User: What surface does this minibinder cover on its target, a nuclear transport factor 2 family protein from Bacteroidota?

Target: MATNTHLLKKISEEFAKGNLEFSRDYLADDVKWSILGNDTIIGKEQVLEVSKMLQLQSFPVITIKNVVSEGDFVIVESTGEAKTKNGKPYNQTYCDVFWFNNENLQEITTYLDTVLIKEALADS

Starting binder: GDKVFSFSALVDAFQIDYGVADIAEFVRFFLKFMKENTDKSFDDLSEEELQELFDEALEEYDRLNQ

Computed backbone of the complex, before any changes:
Amino acid sequence: MATNTHLLKKISEEFAKGNLEFSRDYLADDVKWSILGNDTIIGKEQVLEVSKMLQLQSFPVITIKNVVSEGDFVIVESTGEAKTKNGKPYNQTYCDVFWFNNENLQEITTYLDTVLIKEALADS
Amino acid sequence: GDKVFSFSALVDAFQIDYGVADIAEFVRFFLKFMKENTDKSFDDLSEEELQELFDEALEEYDRLNQ
Repeated sequence: MATNTHLLKKISEEFAKGNLEFSRDYLADDVKWSILGNDTIIGKEQVLEVSKMLQLQSFPVITIKNVVSEGDFVIVESTGEAKTKNGKPYNQTYCDVFWFNNENLQEITTYLDTVLIKEALADS
Repeated sequence: GDKVFSFSALVDAFQIDYGVADIAEFVRFFLKFMKENTDKSFDDLSEEELQELFDEALEEYDRLNQ
């Protein structure tokens, strides 16, 4: 039962190192990443490329709050802490839903507070 | 080190730090930009090379979306 949670953790660790090779075997070819308020990113290569771009990010600082798994789903609740370019605090809460199909990551859905983003952009 | 990878962090990095409102559109733009400006795959780029290409792509994207 914890196999998908362990796999997700390993994928995340390797992405944090910039290593795409491990994750290529565990992403579905037609994986989807849906982000609230944005168009969906579709395809293994697009998701891998986005994940590589994460190497460039210096914020937010992420804290995992809760990880829950049931069936083929893993749900991660987390918070992000950062400062805007004007030095104001930015504190976000996220919910990421991961759906696995035969131990391949098939769908990722990200929920977050879009009002906080709009407010942070208004300050810059 | 002990960086935590999060798909959610990408949203904030793109929108707050880089000022990219439409992430999917930028991802498609950057893929094309990469193919036009380097022979290397993402796997083969150093972090410094990726940063330079990303900065150039972001400048061009911003010009096109004034």

Reply: It covers a largely hydrophobic pocket and its rim. The binder's first helix lies against the target's strands, while its other helices flank the target stretch from E49 to L56. All structures and outcomes here are computed, and none comes from an experiment.

User: What does V4→A do in the binder's opening loop?

Reply: The predicted effect is positive. Valine touches target I62 and I64, whereas alanine meets target K9, suggesting that the shorter side chain lets the loop settle differently. This becomes the best design so far.

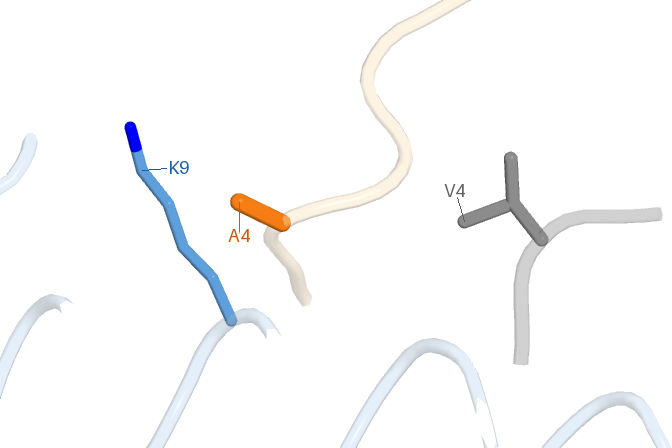
V4→A beside target K9, with the old side chain gray, the new one orange and target residues blue. Only one of the repeated predictions is pictured each time, with dashes for its possible hydrogen bonds; some don't hold up in repeat predictions, and the text doesn't count them.

User: And A24→K, in the second helix?

Reply: It is expected to hurt. Alanine touches target D39 and I41; lysine keeps only D39, without a salt bridge. Its length may suit this spot poorly.

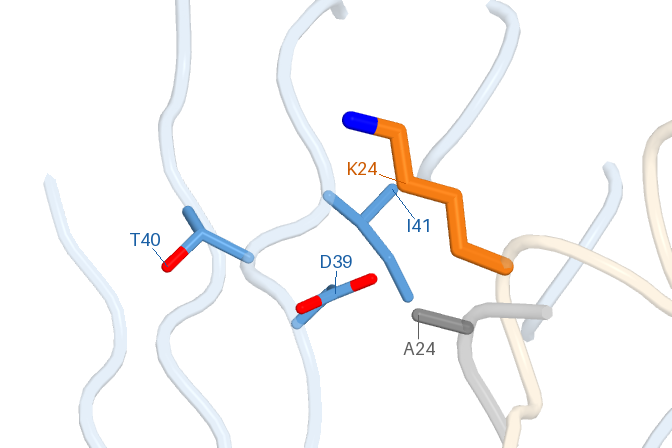
A24→K with target D39, T40 and I41.

User: What about F5→L, F14→L and G19→P together?

Reply: The calculation disfavors them. Binder residue 5 moves from target I64 to S12 and F15, and P19 leans on target L121. Binder L14 trades target M53 and Q57 for L54, losing a backbone hydrogen bond. No single replacement can be blamed.

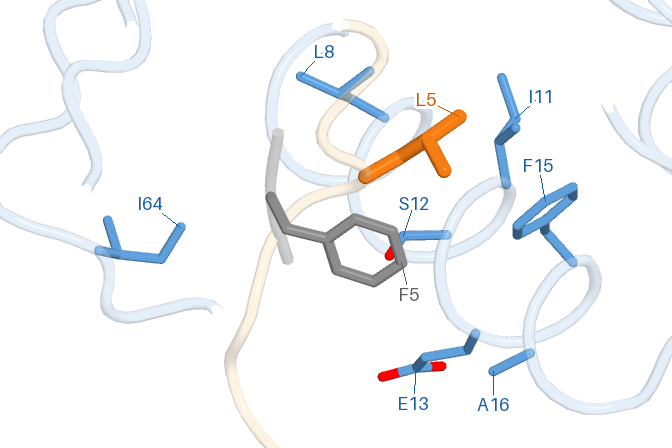
F5→L near target S12, F15 and I64.

User: How do A9→I, F14→Y and I23→L fare?

Reply: The score is essentially unchanged, so none is kept. Binder I9 adds target P60, Y14 hydrogen-bonds to the backbone of target M53 and L54, and L23 preserves the backbone bond to target N38. Losses elsewhere may offset the gains.

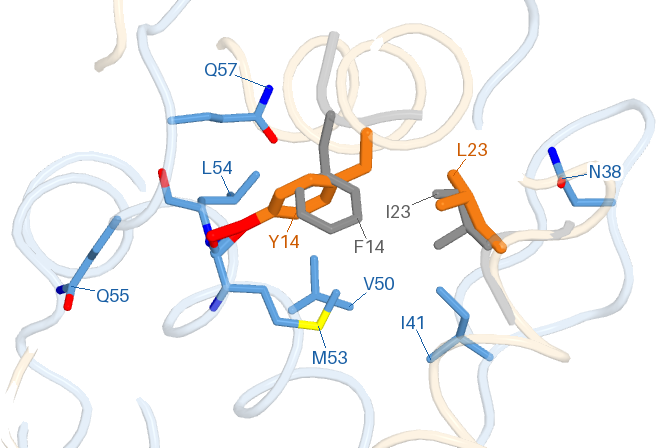
F14→Y and I23→L near target N38, M53 and L54.

User: What happens with V11→W, in the first helix?

Reply: This design is inferior by the score. Tryptophan keeps valine's contacts with target W33 and I35 and adds I41, but binder F14 and Q15 lose hydrogen bonds. The large ring may displace the helix.

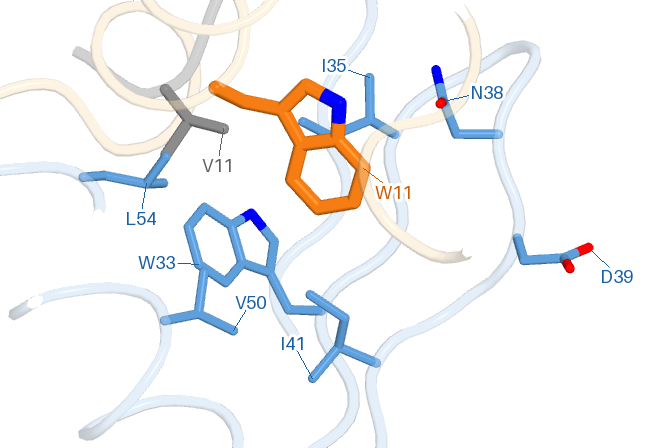
V11→W with target W33, I35 and I41.

User: And F7→Y, in the same helix?

Reply: It is predicted to be damaging. Tyrosine retains target W33, F98 and I108 but loses I11, S12, F15 and L105. Its hydroxyl is probably unwelcome in such greasy surroundings.

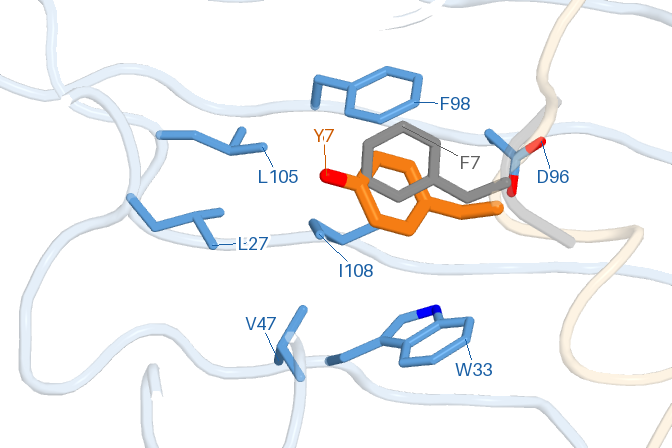
F7→Y with target W33, F98 and I108.

User: What comes of G19→S, D22→S and F42→R?

Reply: The predicted effect is strongly negative. Beforehand, binder D22 rests against target N38 and D39, F42 against target E49 and K52, and G19 scarcely reaches the target. Afterwards the binder cannot be placed reliably, so the cause stays open.

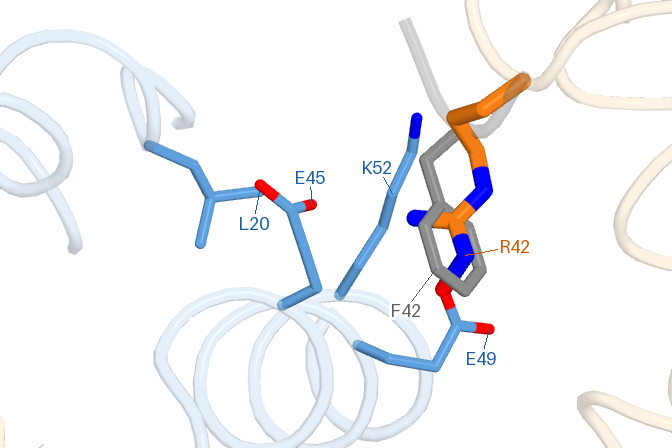
F42→R near target E49 and K52.

User: What about D22→Y, in the loop before the second helix?

Reply: The calculation disfavors it. Aspartate hydrogen-bonds to the backbone of target D39, despite their shared charge. Tyrosine only grazes target N38 and D39, so the loop seems to lose an anchor.

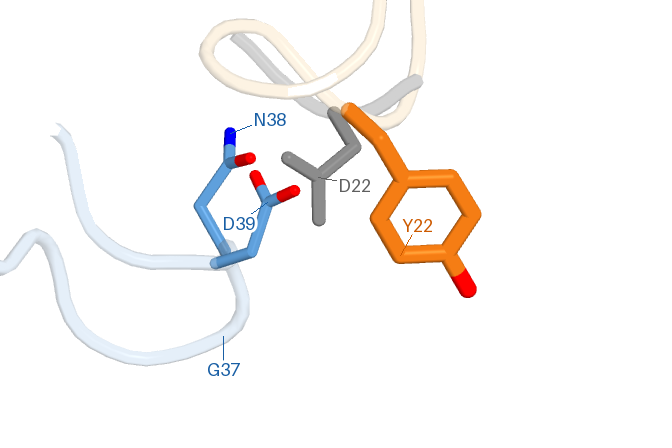
D22→Y with target G37, N38 and D39.

User: How about F14→A, Q15→N and I23→L?

Reply: Together they are expected to hurt. Binder A14 gives up target M53 and Q57, N15 exchanges a hydrogen bond to target N38 for contact with I117, and L23 adds target I41. Losing the aromatic ring is a plausible cause, though it is not isolated.

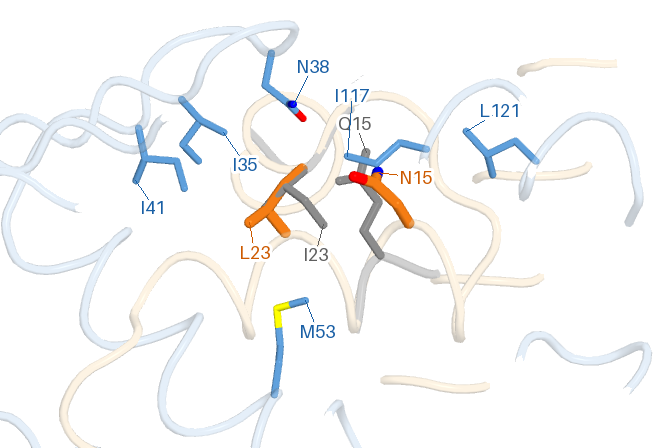
I23→L and Q15→N near target N38, I41 and I117.

User: What does A24→G do?

Reply: It is far superior by the score and becomes the best design so far. Glycine only brushes target D39 and I41, which alanine touches, while binder V11 gains target L54 and I16 gains target L121. Given the lysine result, less bulk here may let the binder seat better.

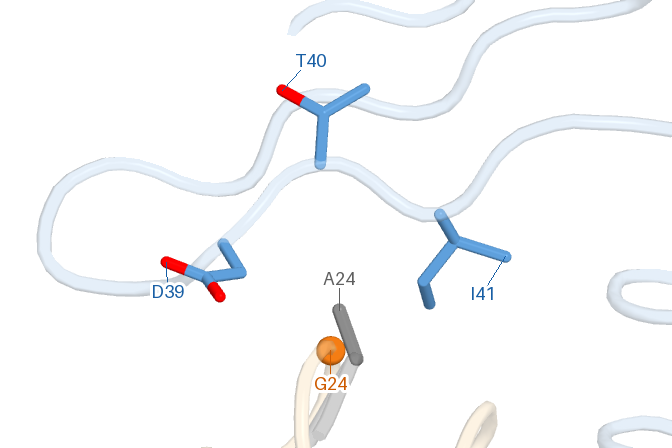
A24→G with target D39, T40 and I41.

User: And V27→Y, further along the second helix?

Reply: It is predicted to be tolerated, with no real gain, and is not kept. Tyrosine retains target Q46 and V50, drops I41, reaches M53 and hydrogen-bonds to E49. Contacts lost by the binder's opening loop may cancel that benefit.

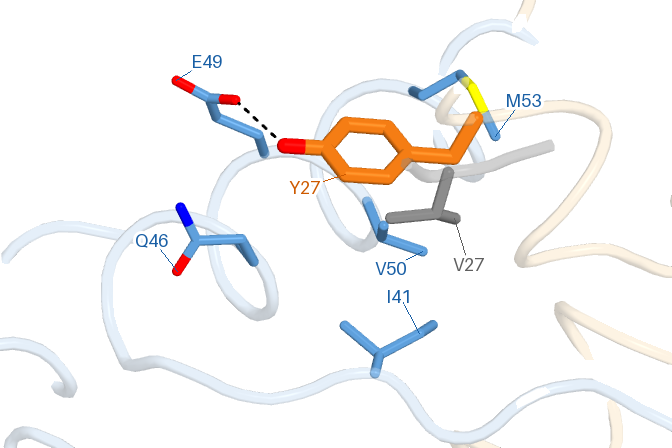
V27→Y with target Q46, E49, V50 and M53.

User: What about A9→G, in the first helix?

Reply: The predicted effect is negative. Alanine's methyl rests against target I62 and Y94, which glycine hardly reaches. Glycine may also loosen the helix.

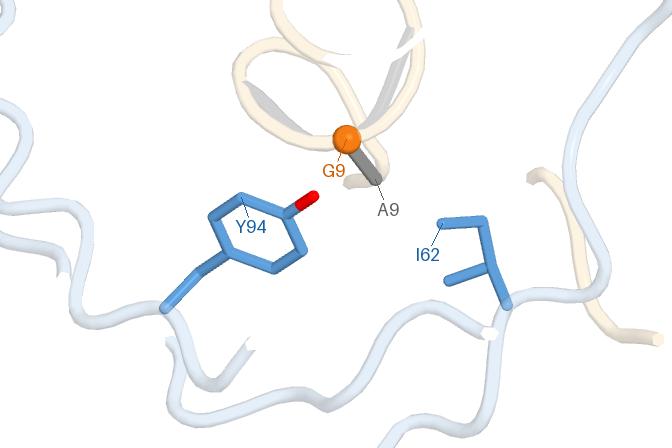
A9→G with target I62 and Y94.

User: How does I16→Y fare?

Reply: The calculation strongly disfavors it. Isoleucine nestles among target T84, Y90, I117, A120 and L121. Tyrosine hydrogen-bonds to the target backbone from K83 to K85 but leaves the hydrophobic cluster, apparently a poor exchange.

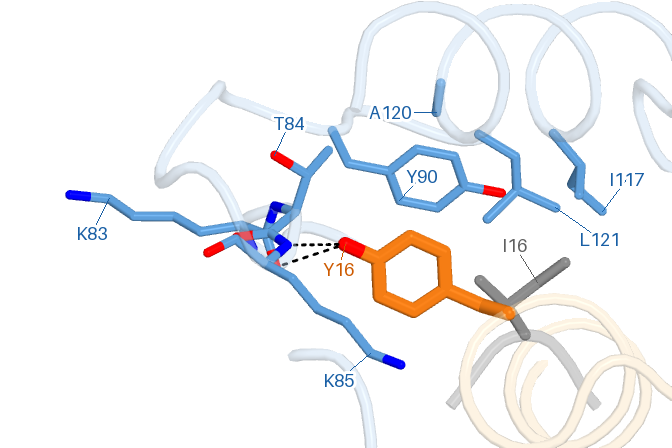
I16→Y near target T84, Y90, I117 and L121.

User: And D22→N?

Reply: It is inferior by the score. Asparagine keeps aspartate's contacts, removes the like-charge pairing with target D39 and adds a hydrogen bond to it. These local changes do not explain the result, although binder I16 does lose target I117.

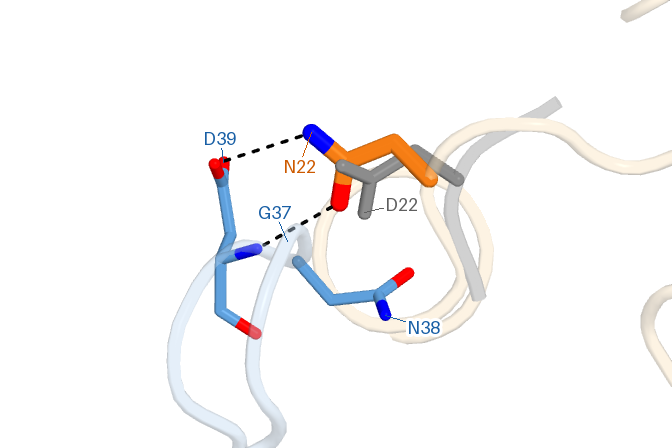
D22→N with target N38 and D39.

User: What about A13→M, L31→Y and F42→D?

Reply: The set is predicted to be damaging. Binder M13 adds target A82, while Y31 gains target Q46 but loses a backbone bond to E49. Binder D42 forms a salt bridge with target K52 and leaves E49. Their individual effects cannot be separated.

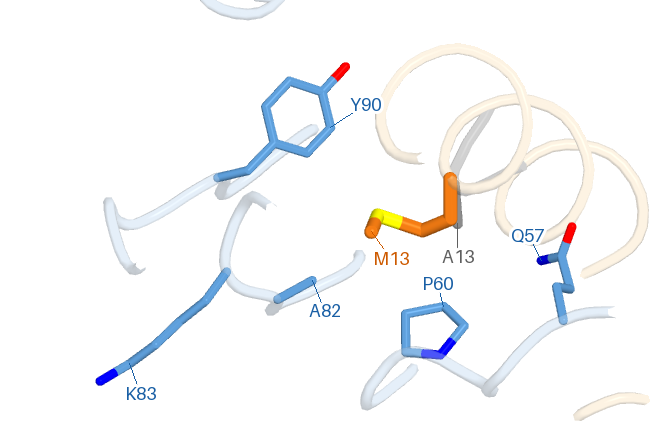
A13→M near target P60 and A82.

User: What happens with F5→M, F7→P and V27→Y?

Reply: This combination is predicted to be advantageous and becomes the best design so far. Binder residue 5 leaves a patch including target L8 and V67 for A16, K17 and F59. Binder P7 keeps target F15, W33 and F98 and adds A16 and D96, while binder S6 and S8 gain hydrogen bonds to target D96. Binder Y27 again bonds to target E49. Proline suits the start of a helix, and V27→Y alone is neutral, so the rearranged opening segment may be responsible, but neither replacement there is isolated.

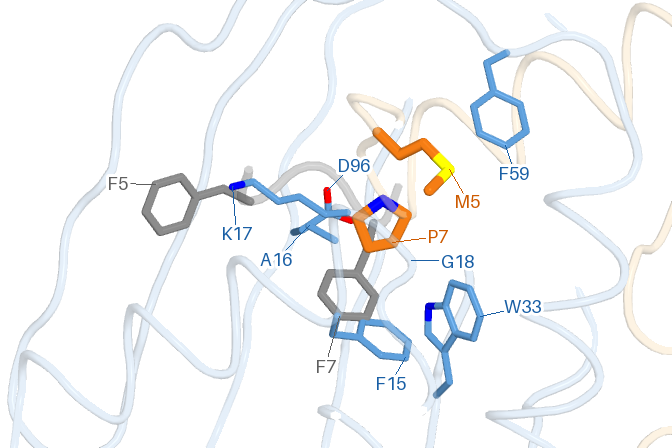
F7→P and F5→M near target F15, A16, W33, F59 and D96.

User: How about V11→F, D17→W and D43→R?

Reply: They are expected to hurt considerably. Binder F11 adds target N38 and L54, and W17 loses the backbone bond to target K85. Binder R43 pairs with target E21 but faces the like charge of target R24, formerly aspartate's salt-bridge partner. Crowding or repulsion could each contribute.

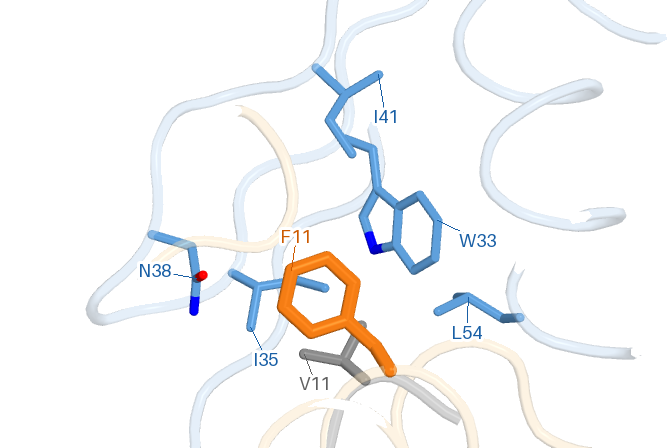
V11→F with target W33, I35, N38 and L54.

User: And F54→Y, in the third helix?

Reply: It is far inferior by the score. Tyrosine keeps target M53 and L56 and adds a hydrogen bond to Q57, so its own contacts do not explain the drop. Farther away, binder P7 and S8 lose interactions with target D96, perhaps reflecting a shifted pose.

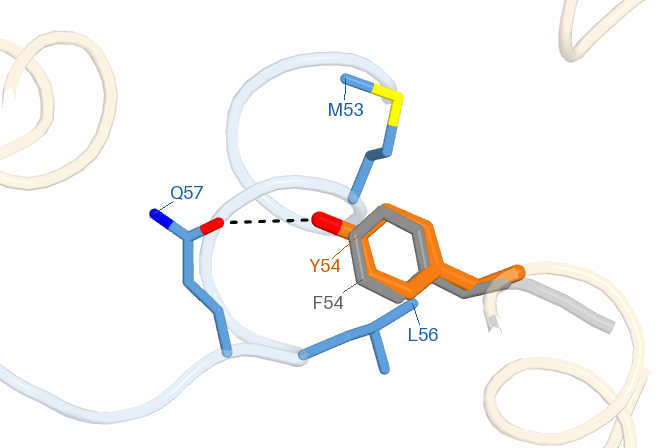
F54→Y with target M53, L56 and Q57.

User: Which design is best overall?

Reply: The one carrying V4→A, F5→M, F7→P, A24→G and V27→Y. It is far superior to the start by the score, and its interface is predicted with confidence.

Final binder: GDKAMSPSALVDAFQIDYGVADIGEFYRFFLKFMKENTDKSFDDLSEEELQELFDEALEEYDRLNQ

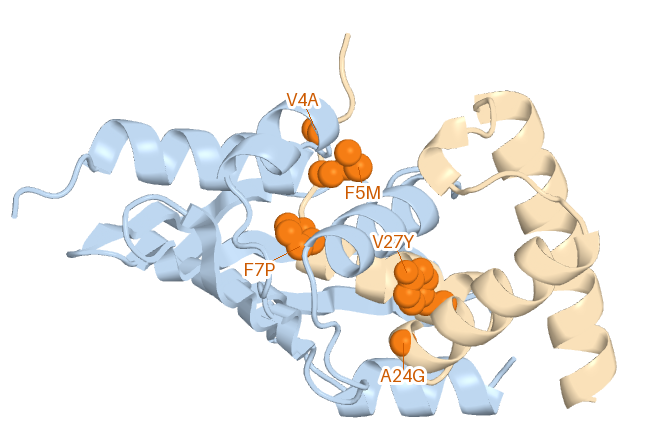
The final complex, with the target pale blue, the binder pale orange and changed side chains as orange spheres.

User: What does this target want from a binder?

Reply: The predictions favor a first helix with compact nonpolar side chains: alanine at binder position 9 against target Y94, valine at 11 against target W33 and I35, and isoleucine at 16 near target Y90 and A120. Proline at 7 works in combination with M5 and Y27. Binder S6, S8 and D12 supply hydrogen bonds to target D96, Y90 and Y94, while F14 and F54 cover target M53. Beside the target's D39 loop, aspartate is favored at binder position 22 and glycine at 24.

The calculations argue against tyrosine at binder positions 7, 16, 22 and 54, large rings at 11, glycine at 9, asparagine at 22 and lysine at 24. An added hydrogen bond often brings no predicted gain here; side-chain size and fit appear to matter more.